# A minibinder for Lactococcus competence protein ComGG

Target, ComGG from Lactococcus: MFSMFLQFYLERQIDDARQLRSEKEQLTAELMVSVALKTDLKSQGQIHFDSGDLSYNLLTDSSASSKITDHSSDEKTYQFSIHLKDGANFQIKN

Starting binder: QELLAKSGARKLDPTVVQKLVQLLRRGGASEGAIEFVEEVAERRLESEEEVIAAVNPMLKALDEID

Predicted starting complex, target first:
Amino acid sequence: MFSMFLQFYLERQIDDARQLRSEKEQLTAELMVSVALKTDLKSQGQIHFDSGDLSYNLLTDSSASSKITDHSSDEKTYQFSIHLKDGANFQIKN
Amino acid sequence: QELLAKSGARKLDPTVVQKLVQLLRRGGASEGAIEFVEEVAERRLESEEEVIAAVNPMLKALDEID
Repeated sequence: MFSMFLQFYLERQIDDARQLRSEKEQLTAELMVSVALKTDLKSQGQIHFDSGDLSYNLLTDSSASSKITDHSSDEKTYQFSIHLKDGANFQIKN
Repeated sequence: QELLAKSGARKLDPTVVQKLVQLLRRGGASEGAIEFVEEVAERRLESEEEVIAAVNPMLKALDEID
């Protein structure tokens, strides 16, 4: 009976630590993307941070032929690939 | 013809900053660290180098709540 309480308590502490680590990694990637979006992005490139590397490339949506409104340069969508030094990887589209 | 209003100021995404502050609080970061992040997030940053430099101490604060 007492050993089951200790097992549940320890497992919860381990899960909490893993969740925190996962949340830190996700937010690190999101901050790196937020910074990249505030730079003058080319069609592709790379930005190096102390925490890892961010690579980006412009995605071309289908697009050139059937739009009625004439806008051509305001709708850019990028694929971001983030490789953290702790081994985590993220793919973010924006 | 209308002039397009375009701000040249660079400011970190407030949604990402709010997530950062919430995680720092849950991780037990000091009130001083949280106040620093909130203050930097309100700055208008004029160059790409300033934006990158502003995020480095935020990333450090995030790492320290391990």

All structures and outcomes here were computed, and none was measured in an experiment.

## Round 1: Asp13 to His and Asp66 to Glu

The binder's Asp13, in a loop, made a hydrogen bond from its backbone to the target's Ser34, while Asp66, at the end of the chain, had no lasting contact. With both swaps, the design was predicted to bind worse than the starting sequence, which remained the baseline, the best design so far.

His13 kept the backbone bond, and Glu66 only grazed the target's Leu20. These contacts did not explain the decline, and neither swap could be singled out.

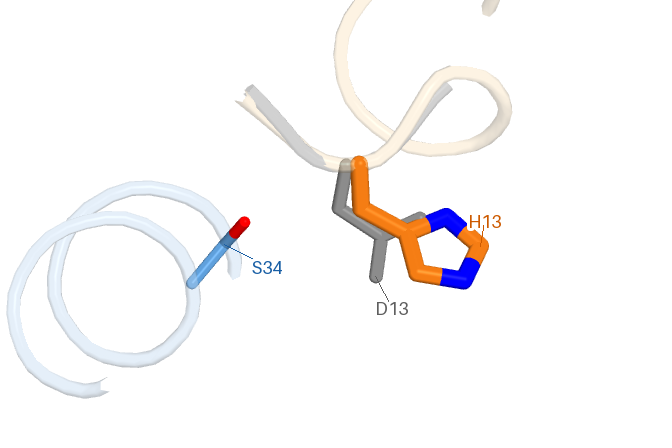
Asp13 to His beside the target's Ser34, with the old side chain in gray, the new one in orange and target residues in blue. Dashes in these pictures mark polar contacts in a single prediction; the text follows the consensus of the predictions, so the two can differ.

## Round 2: Val55 to Ser

Val55, on the binder's fourth helix, rested against a hydrophobic patch formed by the target's Leu31, Val35 and Phe49. Serine was predicted to be advantageous and became part of the baseline.

Ser55 made only faint contact with the patch, but nearby the binder's Glu48, Ile52 and Leu59 gained contacts with the target's Asp40, Ile47 and Ser51, respectively. Binder Val16 lost touch with target Glu30. A polar group is an unlikely match for such a patch, so the benefit probably came from size: a smaller residue may have let the helix settle more closely.

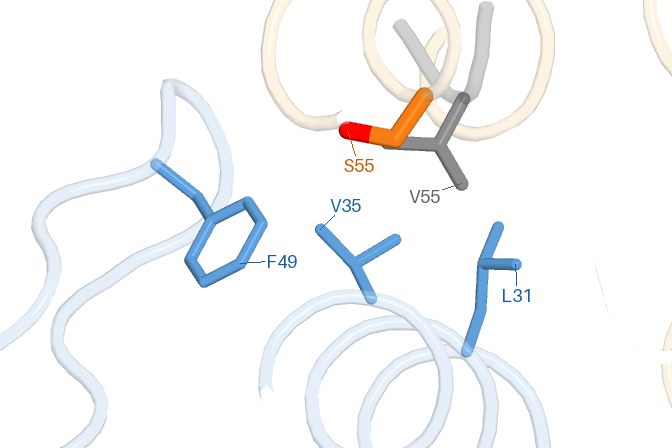
Val55 to Ser, with the target's Leu31, Val35 and Phe49.

## Round 3: Arg26 to Glu and Leu62 to Phe

Arg26, on the binder's second helix, formed a salt bridge with the target's Glu23. Leu62, on the fourth, lay against the target's Lys24, Leu27 and Thr28. Predicted binding was far worse after the two swaps, and both were discarded.

The variant could not be placed reliably on the target. Glu26 would have put a negative charge opposite another, and Phe62 may have been too bulky for the leucine's place. Either could have been responsible.

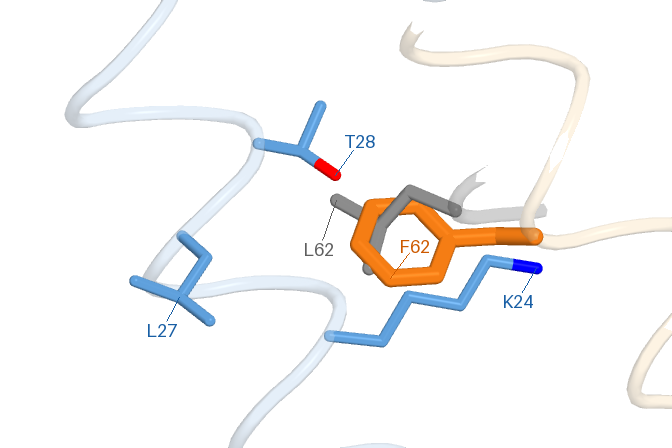
Leu62 to Phe, with the target's Lys24, Leu27 and Thr28.

## Round 4: Arg10 to Ala

From the binder's first helix, Arg10 formed a salt bridge with the target's Asp40 and a hydrogen bond to the backbone of its Lys38. The alanine variant was predicted to bind worse and was not kept.

Ala10 merely brushed Lys38, and a new contact between binder Leu23 and target Leu20 did not compensate. The long, charged side chain had probably helped secure the binder to this target loop, which a methyl group could not do.

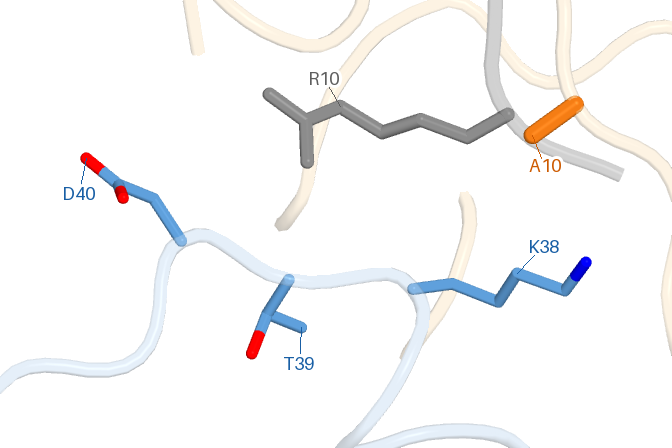
Arg10 to Ala, with the target's Lys38, Thr39 and Asp40.

## Round 5: Ser55 to Ala

The binder's Ser55 was only lightly in touch with the target's Leu31, Val35 and Phe49. Alanine was predicted to bind better, and it replaced serine in the baseline.

Ala55 sat against Val35 and Phe49. It likely preserved the advantage of a small residue while removing a hydroxyl from nonpolar surroundings, and alanine also favors helices. Elsewhere, the binder's Arg10 rearranged its hydrogen bonds around the target's Lys38 and Thr39, and binder Glu48 lost its contact with Thr39 and its bond to the backbone of target Asp40.

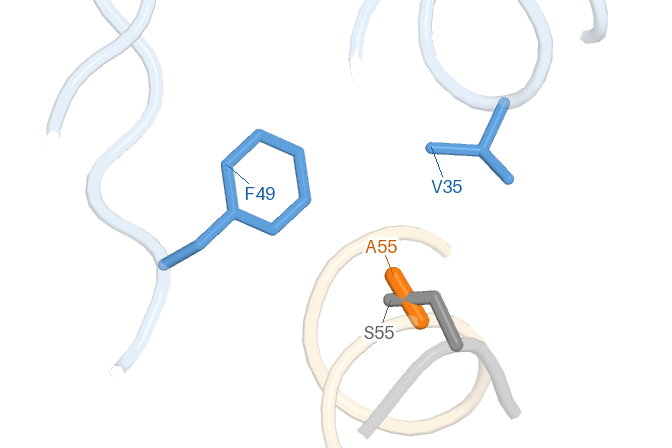
Ser55 to Ala, with the target's Val35 and Phe49.

## Round 6: Leu23 to Phe

Leu23, on the binder's second helix, leaned on the target's Lys24 and Leu27. This swap was predicted to be damaging, so leucine stayed.

Phe23 reached further, adding the target's Leu20 and Glu23. However, binder Arg10 lost its bond to the backbone of target Thr39, and binder Glu48 left target Ile47. The larger ring may have nudged the binder out of position, gaining contact locally at a cost further away.

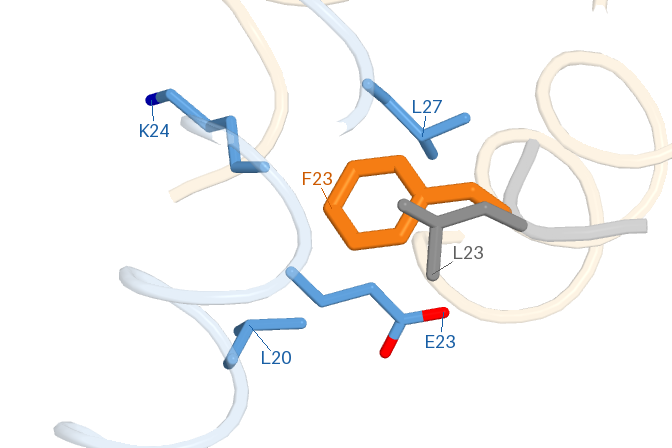
Leu23 to Phe, with the target's Leu20, Glu23, Lys24 and Leu27.

## Round 7: Asn56 to Arg and Leu62 to Arg

On the binder's fourth helix, Asn56 hydrogen-bonded to both the backbone and side chain of the target's Asp50, and Leu62 covered the target's Lys24, Leu27 and Thr28. The double arginine variant was predicted to bind much worse and was set aside.

No dependable binding arrangement emerged. Arginine can pair with aspartate, but it may have been too long to reproduce the asparagine's bonds. Arg62 would have brought a positive charge onto a largely nonpolar surface beside Lys24. The two effects could not be separated.

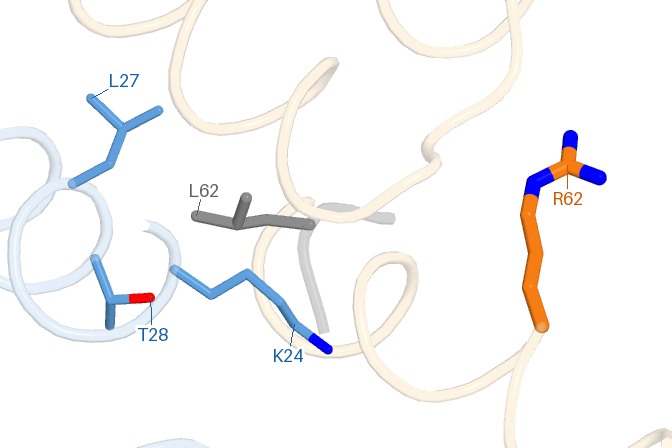
Leu62 to Arg, overlaid on the baseline's pose, with the target's Lys24, Leu27 and Thr28.

## Round 8: Met58 to Gln

Met58, also on the binder's fourth helix, lay against the target's Leu31. With glutamine there, the design was predicted to bind worse, and the baseline kept methionine.

Gln58 hardly reached Leu31. Binder Arg10 also lost contacts with the target's Lys38 and Thr39, and binder Glu48 came close to the like charge of target Asp40. Glutamine is similar to methionine in length, so its polar amide was the likely mismatch.

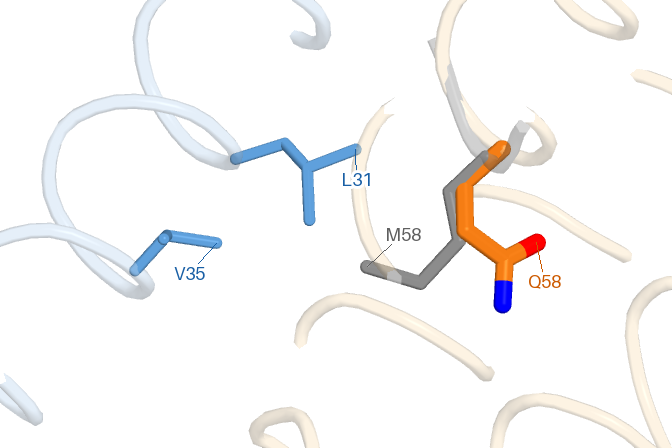
Met58 to Gln, with the target's Leu31 and Val35.

## Round 9: Glu64 to Gln

Glu64, near the end of the binder's fourth helix, had no persistent partner on the target. The swap was predicted to be tolerated, with essentially no change, and the baseline stood.

Gln64 found no partner either. The charge probably mattered little because this position lay outside the interface.

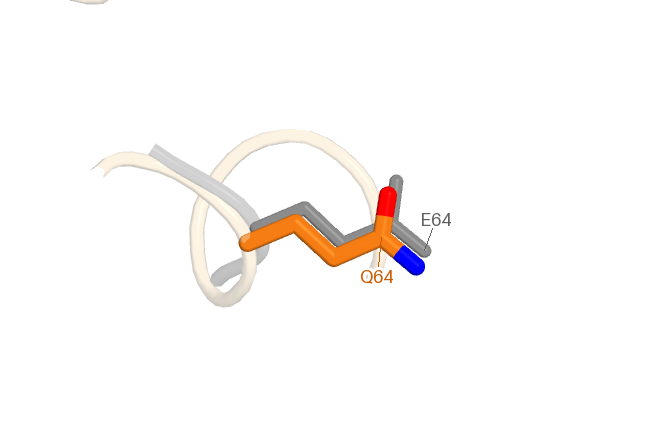
Glu64 to Gln, with no target residue near enough to be drawn.

## Round 10: Ile65 to Val and Asp66 to Gln

In the binder's tail, Ile65 touched the target's Leu20 and hydrogen-bonded through its own backbone to the target's Lys24. Asp66 just skimmed Leu20. Together the swaps were predicted to be advantageous, and both entered the baseline.

Val65 kept the backbone bond but gave up the Leu20 contact, and Gln66 remained as marginal as the aspartate. The contacts offered no clear explanation. Less bulk or less negative charge in the tail might have helped, but neither swap was tried alone.

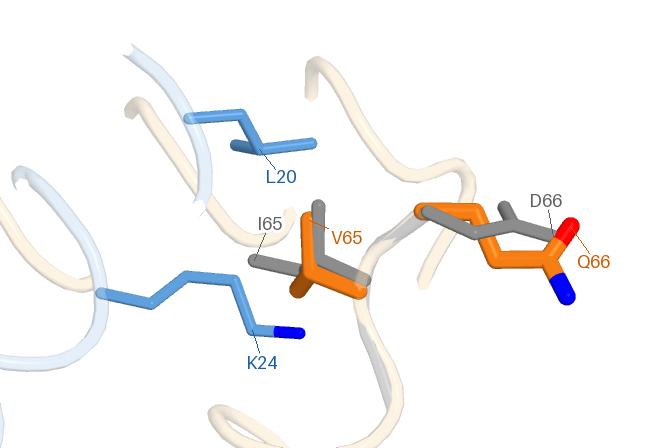
Ile65 to Val and Asp66 to Gln, with the target's Leu20 and Lys24.

## Round 11: Lys19 to Arg

Lys19, on the binder's second helix, ran alongside the target's Leu27 and formed a salt bridge with its Glu30. Arginine was predicted to bind about equally well, and lysine was retained.

Arg19 reproduced both interactions. Each residue offers a hydrocarbon stem and a positive tip, which seemed to be what this site required.

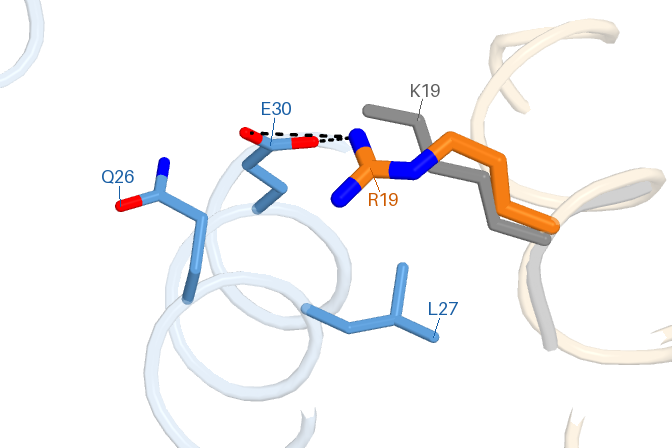
Lys19 to Arg, with the target's Gln26, Leu27 and Glu30.

## Round 12: Leu20 to Ile and Glu48 to Pro

The binder's Leu20, on the second helix, contacted the target's Leu27 and Leu31, while Glu48, early in the fourth, touched the target's Ile47. This pair was predicted to be severely damaging and was dropped.

Ile20 kept the leucine's partners, but Pro48 met the target's Thr39 instead of Ile47. Binder Leu12 lost its contacts with target Ser34 and Val35. Proline may have altered the start of the helix, or the branched isoleucine may have fitted less well. The round could not distinguish the two.

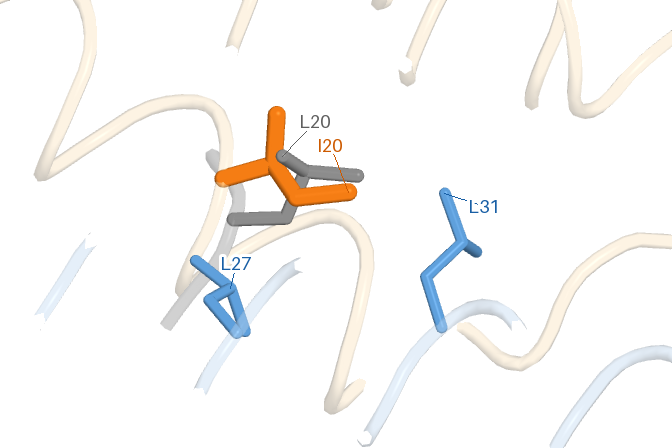
Binder Leu20 to Ile, with the target's Leu27 and Leu31.

## Round 13: Arg43 to Gln

Arg43, in the loop before the binder's fourth helix, hydrogen-bonded through its backbone to the target's Lys38. The glutamine variant was predicted to bind worse, leaving the baseline unchanged.

Gln43 had no stable contact, and the backbone of binder Ala41 also let go of Lys38. Binder Leu12 and Leu20 lost touch with target Ser34 and Leu31, respectively. Because glutamine has the same backbone atoms, the effect was probably indirect: arginine may have helped hold the loop in shape.

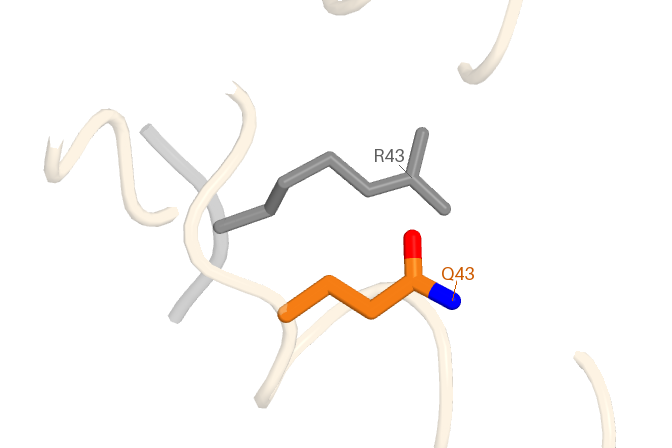
Arg43 to Gln, with no target residue within drawing distance.

## Round 14: Leu23 to Phe

In the current baseline, the binder's Leu23 contacted the target's Glu23 and Leu27. On this background, phenylalanine was predicted to bind far worse and was again rejected.

As in round 6, the ring spanned the target's Leu20, Glu23, Lys24 and Leu27. This time binder Leu12 came away from target Ser34 and Lys38, while binder Glu48 returned to target Thr39 and Asp40. Both rounds suggested that extra bulk here disturbed the fit of the whole binder.

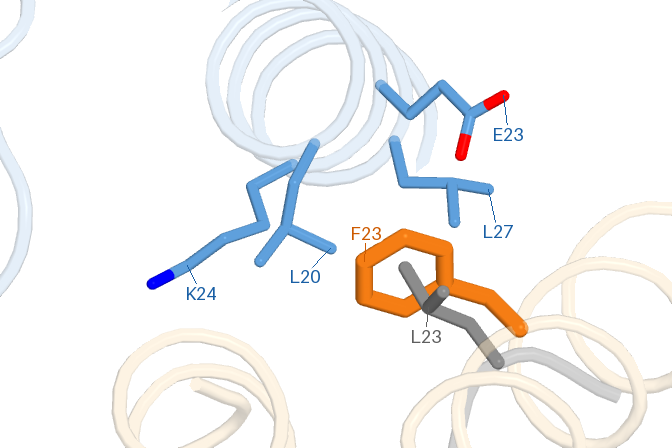
Leu23 to Phe on the later baseline, with the target's Leu20, Glu23, Lys24 and Leu27.

## Round 15: Ala55 to Ile

The binder's Ala55 nestled against the target's Val35 and Phe49. Isoleucine was predicted to be highly damaging, and alanine stayed.

Ile55 added a contact with target Leu31, but binder Leu12 again lost target Ser34 and Lys38. Like the original valine, isoleucine branches close to the backbone and probably propped the helix away from the target. All the residues tried here fitted one reading: small size mattered first, and a nonpolar side chain was preferable among the small ones.

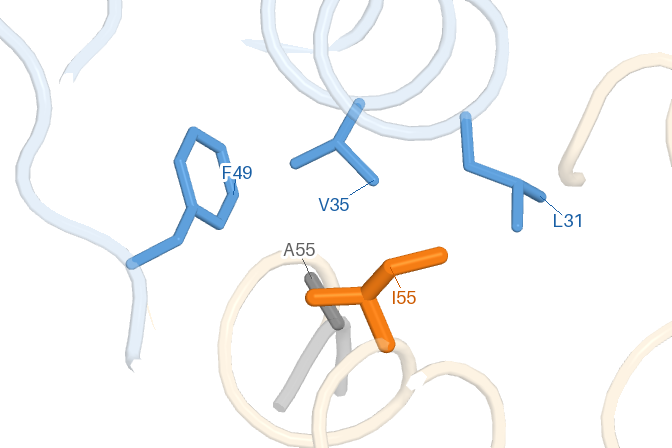
Ala55 to Ile, with the target's Leu31, Val35 and Phe49.

## Round 16: Leu59 to Lys

Leu59, on the binder's fourth helix, sat among the target's Thr28, Leu31, Met32 and Phe49. Predicted binding was much worse with lysine, which was not adopted.

Lys59 kept Thr28 and reached the target's Ser51, but abandoned Leu31, Met32 and Phe49. Binder Leu12 also lost target Ser34 and Val35. The charged side chain likely turned toward a more polar environment and left the hydrophobic site unfilled.

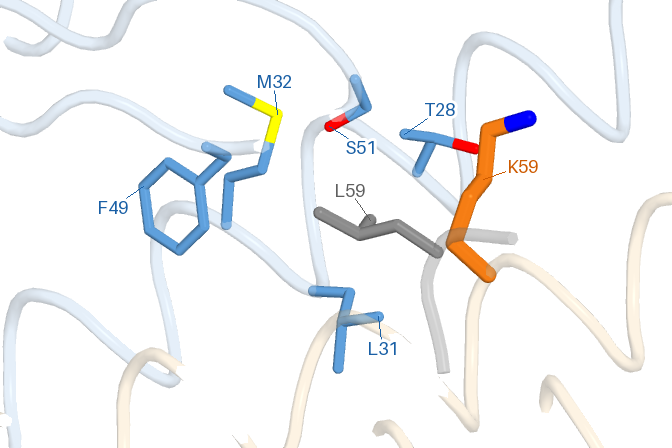
Leu59 to Lys, with the target's Thr28, Leu31, Met32, Phe49 and Ser51.

## The final design

The best design came from round 10 and carried Val55 to Ala, Ile65 to Val and Asp66 to Gln. It was predicted to bind far better than the start, with a confidently modelled interface.

Final binder: QELLAKSGARKLDPTVVQKLVQLLRRGGASEGAIEFVEEVAERRLESEEEVIAAANPMLKALDEVQ

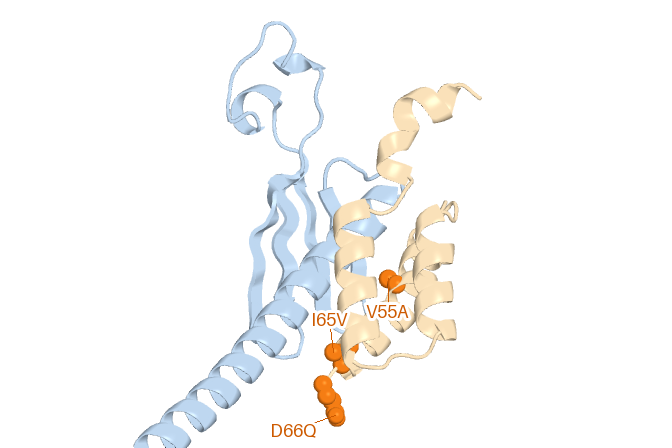
The final complex, with the target in pale blue, the binder in pale orange and side chains that differ from the start as orange spheres.

## What ComGG wants from a binder

The predictions favored a close nonpolar fit along the target helix bearing Leu27, Leu31 and Val35, and against the adjacent Phe49. On the binder, this meant a small residue at 55, with alanine the best tried, and hydrophobic side chains at 58 and 59. Leucine was preferred over phenylalanine at 23. Binder Leu12, Val16, Leu20, Val51 and Leu62 completed this surface, though none was changed alone.

Around that surface, the predictions favored keeping binder Arg10 opposite target Asp40, lysine or arginine at 19 opposite target Glu30, and Arg43 in the loop whose backbone met target Lys38. Binder Arg26 and Asn56 paired with target Glu23 and Asp50 and seemed worth preserving, although that evidence came only from double swaps. Binder position 64 accepted glutamine, and the tail did better with Val65 and Gln66 together.

The changes to avoid, according to the predictions, were added bulk at binder positions 23 and 55, glutamine at 58 and a charge at 59. A larger side chain that touched more of the target repeatedly gave worse predicted binding, so the fit of the whole interface was the better guide.